Fitting a nanobody to Cas2

A surface that mixes greasy side chains with exposed backbone poses an awkward problem. A binder has to cover the hydrophobic parts closely while finding hydrogen bond partners for the polar groups it takes away from water. Here that surface belongs to the CRISPR-associated endoribonuclease Cas2, and the binder is a nanobody. All structures and outcomes below are computed predictions, untested by experiment.

The target sequence: MDLNGYRIMWLFVFFDLPTETKKDRRNASQFRGNLLKDGFSMMQFSVYIRHCASSESADVHEKRIHQLLPPMGKVSILRITDKQFGNIMNFWGKAEVPKAPQPTQLELF

The starting nanobody: QLQLVESGGGLVQAGGSMRLSCAASRNVFFPWMGWHRQAPGKQRELVAKIEFSKTDYADSVKGRFTISRDNTKNTVYLQMNSLKVEDTAVYYCAAYWGEDRRFYWGQGTQVTVSS

Predicted structure:
């Protein structure tokens, strides 16, 4: 039994923030920047994740998100164990199935 | 722009070990990262992949190679143990980024296993 799979946590932050005004866009950019400074990484637009070594660490970073909340919009936080993280199912659309062509230098940019 | 940079390749004697690294130029999380290799005159083949934290390996390297990810950095590793001459190839790091729905490939790093 891998005890680390139950001790290690992952935080997912999902958000839907207004971007209509210049002030709105600045607030959204600042929130994303603050997540990065707190050790989150962007997985895709509006979804950020963080590895936390323990439940206690996850508690700390959840509290920090509360302190960093933007004035408008919706922010959701999901905590899962590392075991649950490893069980995430990933499905590819037919046209998006990973291919194994020989790359060129131009395809790397 | 997003770039992947491999390091750690070189010359090693059979039975030896080598660790490859692949770092991304931006602070993103890739749901899928992997290592492929291409020997002279052969097609590129998948060696190891990690999807979130679930790993999978080609039969030819199971038990000898380990893929891992540093979850605090944008870095994936390939630990290669008990190397064989047949493992000689250019090794390429690859990652899929969901934001732009593209595979990114590194330039490759040469691994040469001598008897």
């Amino acid at each position: 039994m891998d005890l680390n799979g139950y001790r290690i946590m992952w935080l997912f932050v999902f958000f839907d923030l207004p971007t209509e005004t210049k002030k709105d866009r600045r607030n959204a950019s600042q929130f994303r920047g603050n997540l990065l400074k707190d050790g989150f990484s962007m997985m895709q637009f509006s979804v950020y994740i963080r590895h936390c070594a323990s439940s206690e660490s996850a508690d700390v970073h959840e509290k920090r998100i509360h302190q960093l909340l933007p004035p408008m919009g919706k922010v959701s936080i999901l905590r899962i164990t590392d075991k649950q993280f490893g069980n995430i199912m990933n499905f590819w659309g037919k046209a998006e199935v990973p291919k194994a062509p020989q790359p060129t230098q131009l395809e790397l940019f | 722009q997003l770039q992947l940079v491999e390091s750690g390749g070189g010359l090693v004697q059979a039975g030896g070990s080598m660790r490859l690294s692949c770092a991304a130029s931006r602070n993103v999380f890739f749901p899928w990262m992997g290592w492929h290799r291409q020997a002279p005159g052969k097609q590129r083949e998948l060696v190891a992949k990690i999807e979130f934290s679930k790993t999978d390996y080609a039969d030819s390297v199971k038990g000898r190679f380990t893929i891992s990810r540093d979850n605090t950095k944008n870095t994936v590793y390939l630990q290669m143990n008990s190397l064989k001459v047949e493992d000689t190839a250019v090794y390429y790091c690859a990652a899929y980024w969901g934001e732009d729905r593209r595979f990114y490939w590194g330039q490759g790093t040469q691994v040469t296993v001598s008897s």

Numbering runs sequentially along each chain, without an antibody scheme, and residues belong to the nanobody unless marked as the target's. Each variant is made from the running best, initially the starting design.

The first substitution is F52->V, in the CDR2 loop, where phenylalanine lies against Cas2 M43, F85, I88 and N90. The mutant should bind less avidly than the running best. No reliable bound arrangement emerges, but valine is probably too short to cover this largely hydrophobic patch.

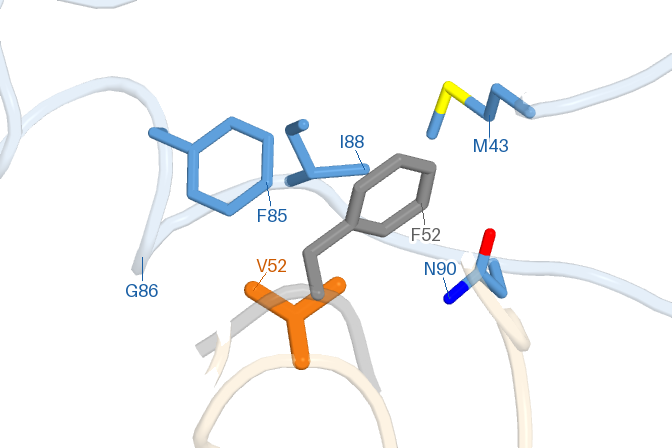
F52->V beside Cas2 M43, F85, I88 and N90, with the old side chain gray, the new one orange and target residues blue. Only one of the repeated predictions is pictured each time, with dashes for its possible hydrogen bonds; the discussion ignores those that don't recur across predictions.

F52->T/R102->S replaces the same ring, along with a CDR3 arginine that has no steady contact. This variant is thought to leave the nanobody less able to bind. Its placement is uncertain. Threonine is as short as valine and more polar, though the effect of R102->S cannot be separated out.

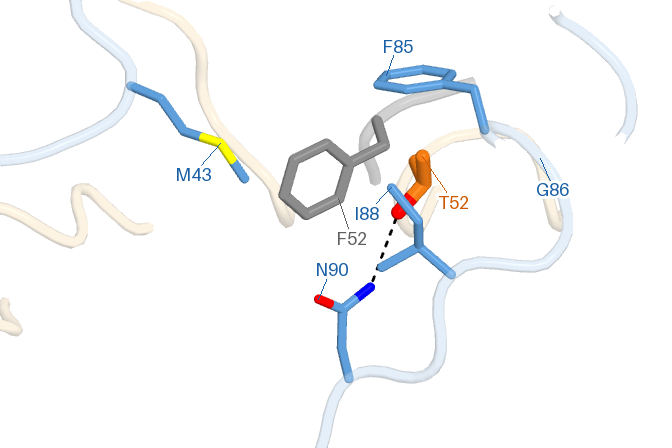
F52->T beside Cas2 M43, F85, I88 and N90.

F29->M/E51->L reaches into CDR1. F29 nestles among Cas2 W10, M43, I49 and F85 and pairs its backbone with that of Cas2 M42, while E51 rests on Cas2 N90. Predicted binding is greatly diminished. There is no dependable structure to inspect, but flexible methionine may be a poor substitute for a flat ring, and leucine removes a polar group.

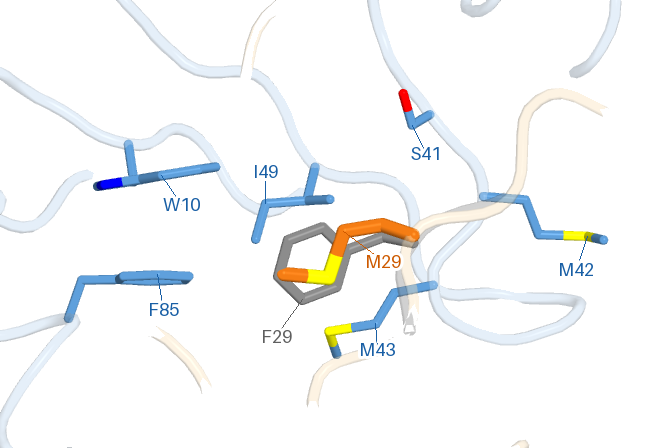
F29->M among Cas2 W10, M42, M43, I49 and F85.

F29->K/S53->N/R101->Y changes that ring again, plus a serine that touches Cas2 F85 and hydrogen bonds to the Cas2 G86 backbone, and an arginine without a regular partner. The combination is predicted to reduce affinity sharply. The complex is unresolved, and burying lysine's charge among hydrophobic residues is a plausible cost.

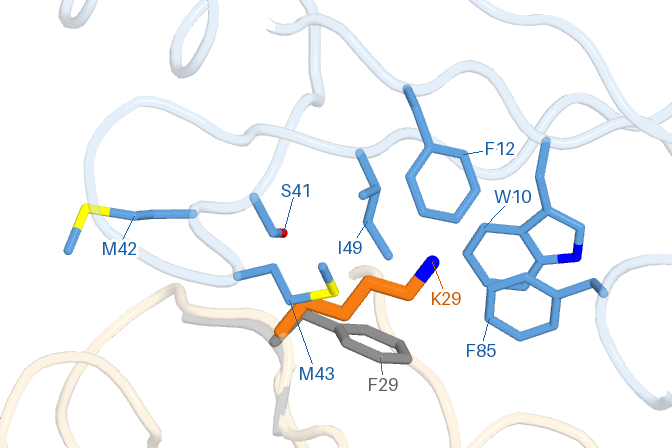
F29->K, laid onto the earlier design's pose, among Cas2 W10, M43, I49 and F85.

G98->Q adds a side chain at a CDR3 position with no consistent contact. The mutant should bind more avidly, and it becomes the running best. Q98 only grazes Cas2 M43 and Q44, but N27 gains packing against Cas2 L36 and hydrogen bonds to the backbone of Cas2 F40 and M42. Replacing flexible glycine may steady the loop and help the other loops settle.

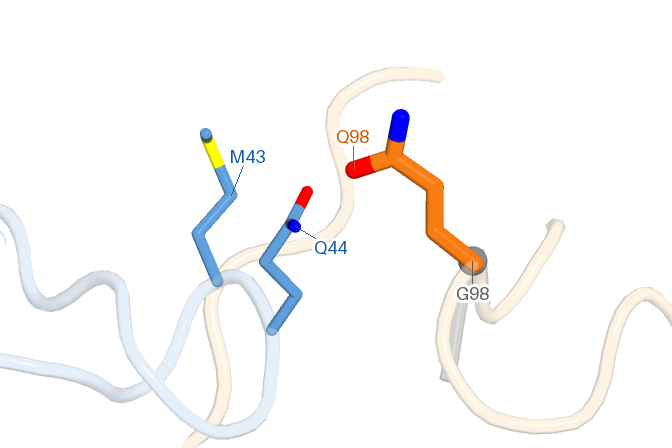
G98->Q beside Cas2 M43 and Q44.

D56->N/Y96->L alters an aspartate with no lasting contact and a tyrosine lying on Cas2 W92. The variant is thought to be less able to bind. L96 meets Cas2 W92 and V97, but the nanobody shifts: W32 leaves Cas2 W92, and N27 loses its backbone bond to Cas2 M42. Those losses may outweigh the new packing.

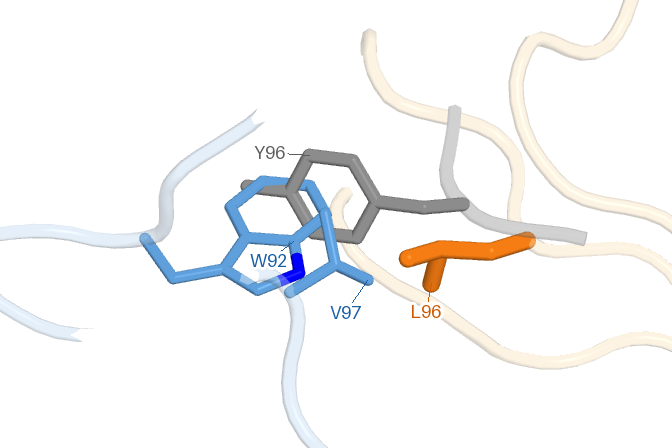
Y96->L beside Cas2 W92 and V97.

E51->S/Q98->L replaces a glutamate that now touches Cas2 N90 and W92, hydrogen bonding to the latter, and the glutamine near Cas2 M43 and Q44. Modelled binding is diminished. S51 scarcely reaches Cas2 N90, and L98 just brushes Cas2 Q44. Serine's shorter reach is a likely contributor.

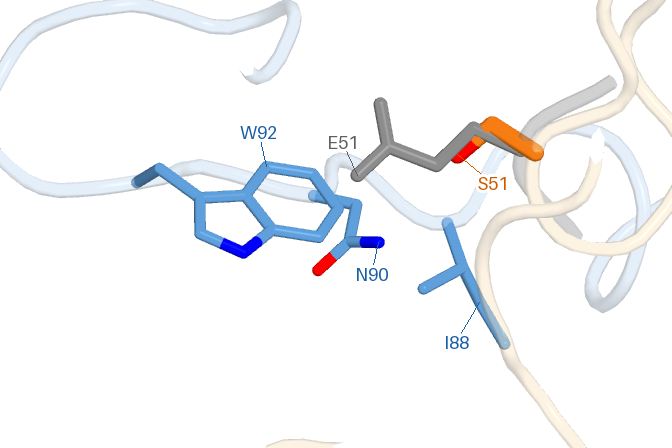
E51->S beside Cas2 I88, N90 and W92.

F29->W/W97->V enlarges the ring between Cas2 W10, M43, I49 and F85 and shrinks a side chain resting on Cas2 M42 and M43. The pair is predicted to reduce affinity greatly. No trustworthy arrangement appears. Tryptophan could crowd one site while valine leaves the other uncovered.

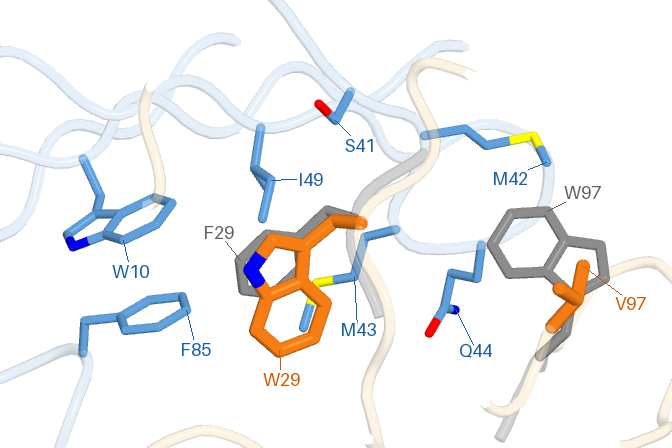
F29->W/W97->V near Cas2 W10, M42, M43, I49 and F85.

F29->P/F52->Y changes both phenylalanines that contact Cas2 M43 and F85. This mutant should bind far less avidly than the running best, and it cannot be placed with confidence. Proline lacks an aromatic ring and a backbone NH, while tyrosine adds a hydroxyl that may be hard to bury, so either could be responsible.

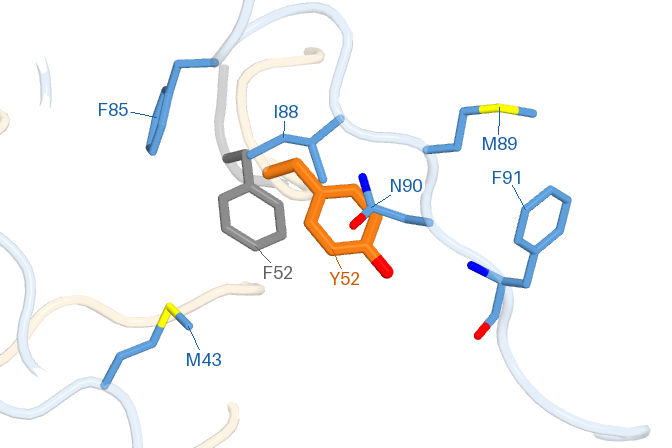
F52->Y, laid onto the earlier design's pose, beside Cas2 M43, F85, I88 and N90.

E51->A/S53->L trims the glutamate at Cas2 N90 and W92 and enlarges a serine now only skimming Cas2 F85 and G86. The variant is thought to leave the nanobody much less able to bind. Its position is unclear, but a lost hydrogen bond and extra bulk near the target's backbone could both matter.

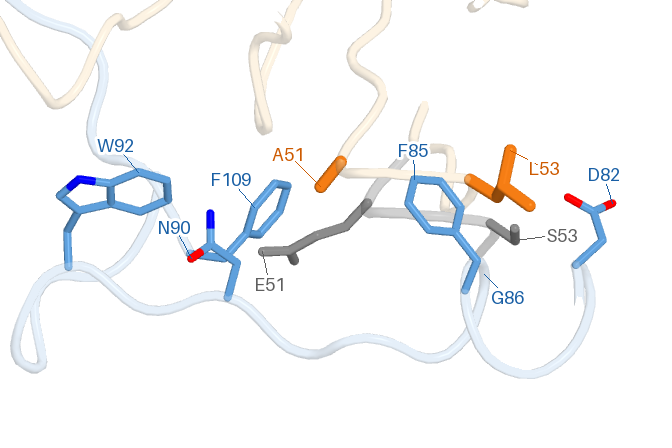
E51->A/S53->L near Cas2 F85, G86, N90 and W92.

S53->G removes that lightly touching serine side chain and changes nothing else. Expected binding is diminished. G53 makes a backbone hydrogen bond with Cas2 G86, but the nanobody moves and N27 loses contacts with Cas2 L36, F40 and S41. The gain in CDR2 seems to come at CDR1's expense.

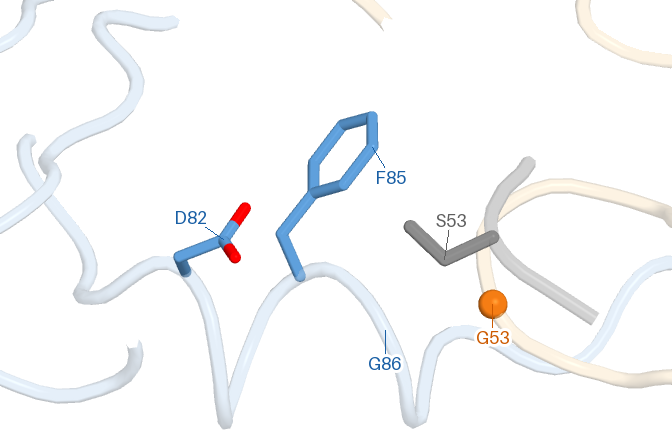
S53->G beside Cas2 D82, F85 and G86.

F29->G/F52->V/E99->L takes both rings off Cas2 M43 and F85 and replaces a glutamate that touches Cas2 F45 and hydrogen bonds to its backbone. Together they are predicted to reduce affinity severely. No convincing complex forms, plausibly because so much hydrophobic packing goes with the rings.

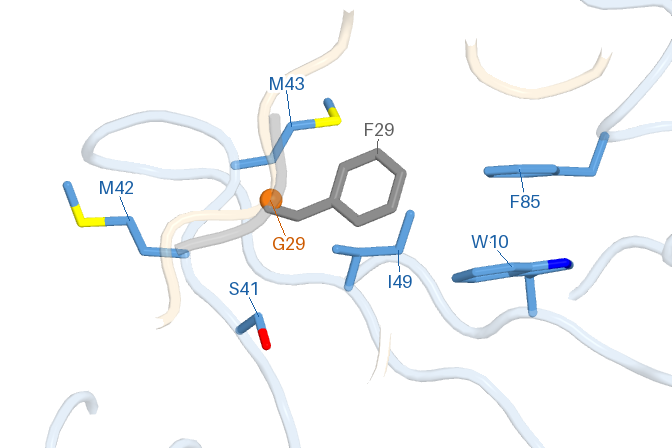
F29->G, laid onto the earlier design's pose, among Cas2 W10, M43, I49 and F85.

D100->T changes a CDR3 aspartate with no steady partner. The mutant should bind about as well as the running best, which stays in place. T100 finds no partner either, and the loss of the N27 backbone bond to Cas2 M42 and of W97 packing on Cas2 M43 has no evident cost.

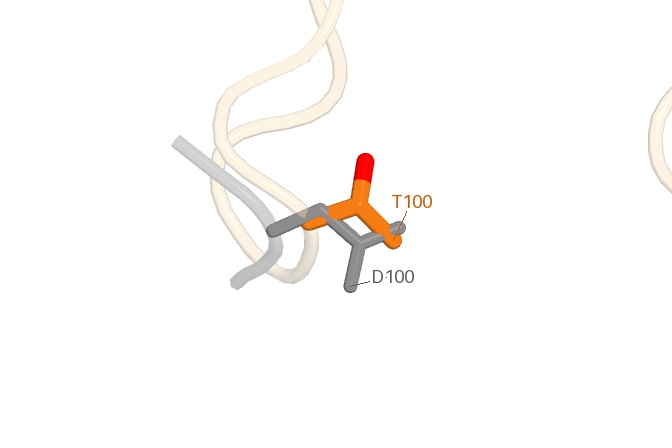
D100->T, with no target residue close enough to draw.

S53->M/Y96->D/F103->W changes the serine near Cas2 F85 and G86, the tyrosine on Cas2 W92 and a phenylalanine on Cas2 P98. The variant is thought to be less able to bind. Every new side chain touches the target, and D96 hydrogen bonds to Cas2 W92, but E51 loses its hold on Cas2 N90 and W92. The new contacts may be worth less than those they displace.

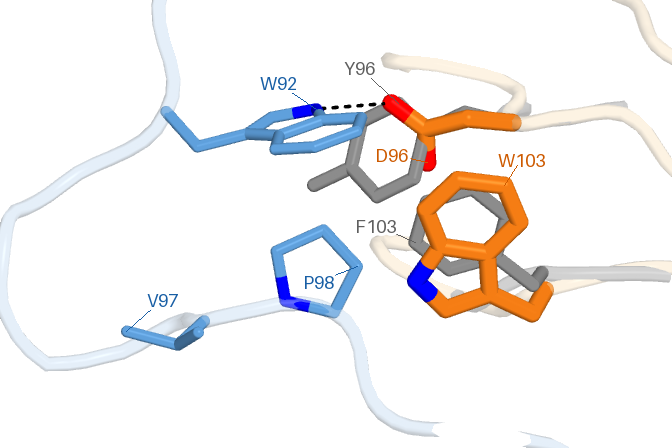
Y96->D/F103->W beside Cas2 W92, V97 and P98.

W32->E/S53->G replaces a tryptophan lying against Cas2 W92 and the serine beside Cas2 G86. Computed binding is diminished. E32 hydrogen bonds to Cas2 W92 and G53 to Cas2 G86, but the nanobody shifts and N27 loses bonds to the target's backbone. As with S53->G alone, loosening CDR1 may be the price.

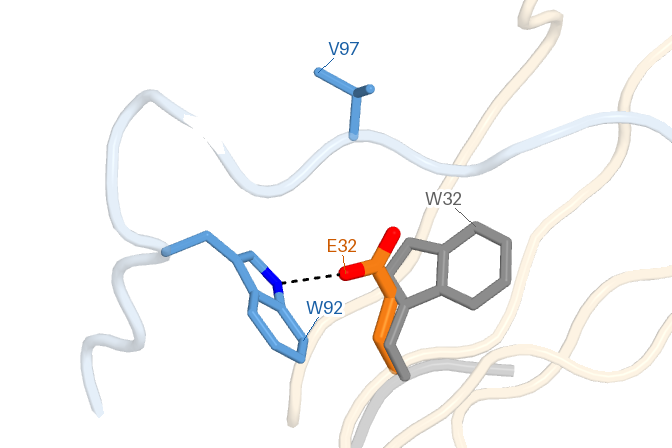
W32->E beside Cas2 W92 and V97.

D100->T/R102->H changes two CDR3 residues that lack consistent contacts. The pair is predicted to enhance affinity and is carried forward. Neither new residue steadily touches the target, while W97 trades packing on Cas2 M43 for a hydrogen bond to its backbone. Since D100->T alone is about neutral, histidine seems to matter, alone or with the threonine, but the contacts do not explain why.

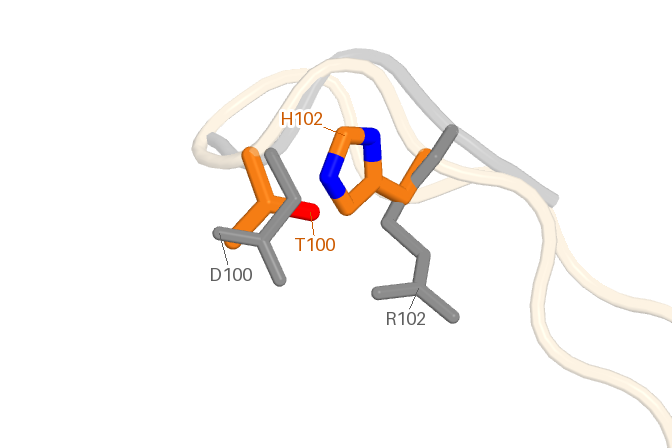
D100->T/R102->H, with no target residue close enough to draw.

W32->E/S53->G/Y96->L combines familiar substitutions. At this point W32 touches Cas2 W92 and P98, S53 skims Cas2 F85 and G86, and Y96 lies on Cas2 W92 and hydrogen bonds to Cas2 E96. The mutant should bind more avidly, and it becomes the running best. E32 has no steady contact and L96 only grazes Cas2 W92. However, G53 pairs with the Cas2 G86 backbone, E51 hydrogen bonds to Cas2 N90, and the R26 backbone takes over from N27 at Cas2 S41. Each substitution has appeared in a variant predicted to be weaker, so context seems decisive. Removing both bulky rings together may let CDR2 settle, or the intervening CDR3 changes may help.

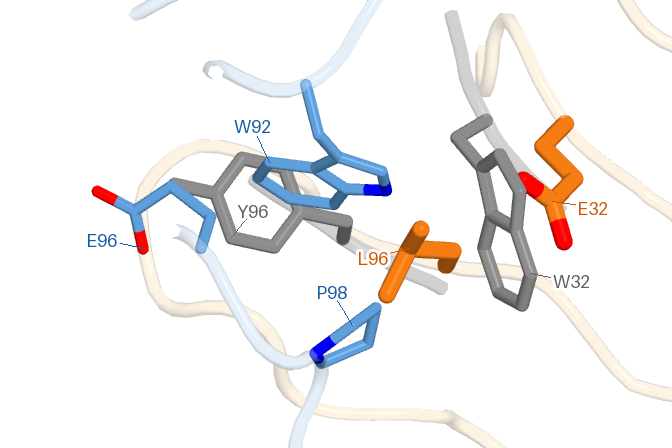
W32->E/Y96->L beside Cas2 W92, E96 and P98.

R26->Y/G53->L/E99->Q changes residues that hydrogen bond to Cas2 S41, G86 and F45, respectively. The variant is thought to leave the nanobody far less able to bind. Q99 keeps its bond, but Y26 has no lasting contact, and L53 leans on Cas2 F85 and G86 without the backbone pairing. Added packing apparently cannot replace the lost backbone bonds.

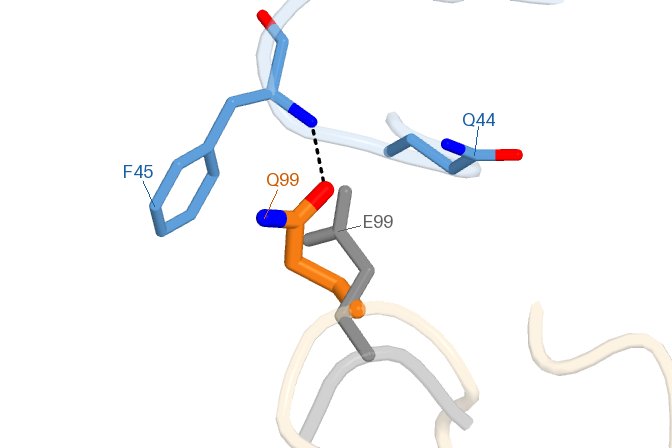
E99->Q beside Cas2 Q44 and F45.

F103->Y adds a hydroxyl to a ring now resting on Cas2 P101. Predicted binding is roughly preserved, and the running best is unchanged. Y103 makes no steady contact while L96 settles against Cas2 W92, suggesting that this edge of the interface is forgiving.

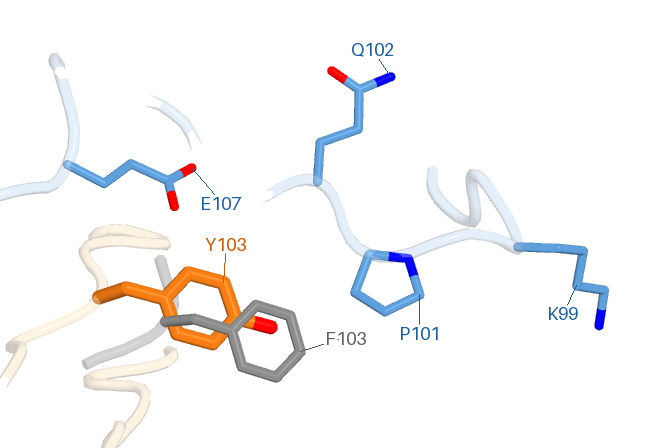
F103->Y near Cas2 K99, P101, Q102 and E107.

The best design overall carries W32->E/S53->G/Y96->L/G98->Q/D100->T/R102->H. It is predicted to bind far better than the start, with a confidently modelled interface.

The final sequence: QLQLVESGGGLVQAGGSMRLSCAASRNVFFPEMGWHRQAPGKQRELVAKIEFGKTDYADSVKGRFTISRDNTKNTVYLQMNSLKVEDTAVYYCAALWQETRHFYWGQGTQVTVSS

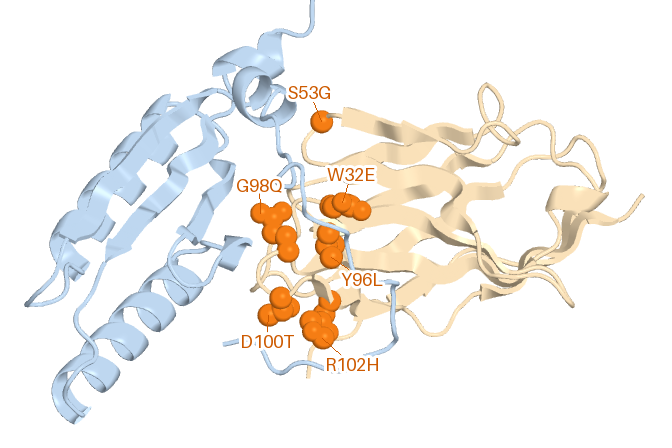
The final complex, with Cas2 pale blue, the nanobody pale orange and side chains that differ from the start as orange spheres.

Against this target, the predictions favor phenylalanines at positions 29 and 52, covering the hydrophobic patch around Cas2 M43 and F85. Every variant that replaces either fares worse, although only F52->V isolates one position. Around them, the favored design hydrogen bonds to the target's backbone, with N27 and F29 at Cas2 M42, G53 at Cas2 G86 and E99 at Cas2 F45. It also keeps the broad ring of W97 over Cas2 M42 and M43, and the long polar side chains of E51 and Q98 at Cas2 N90.

The predictions argue against shortening E51 or making it hydrophobic, and against bulk at position 53, though these trends come from combined substitutions. Glycine at 53 is favored only alongside smaller residues at 32 and 96 and the revised CDR3, so such changes are best judged together.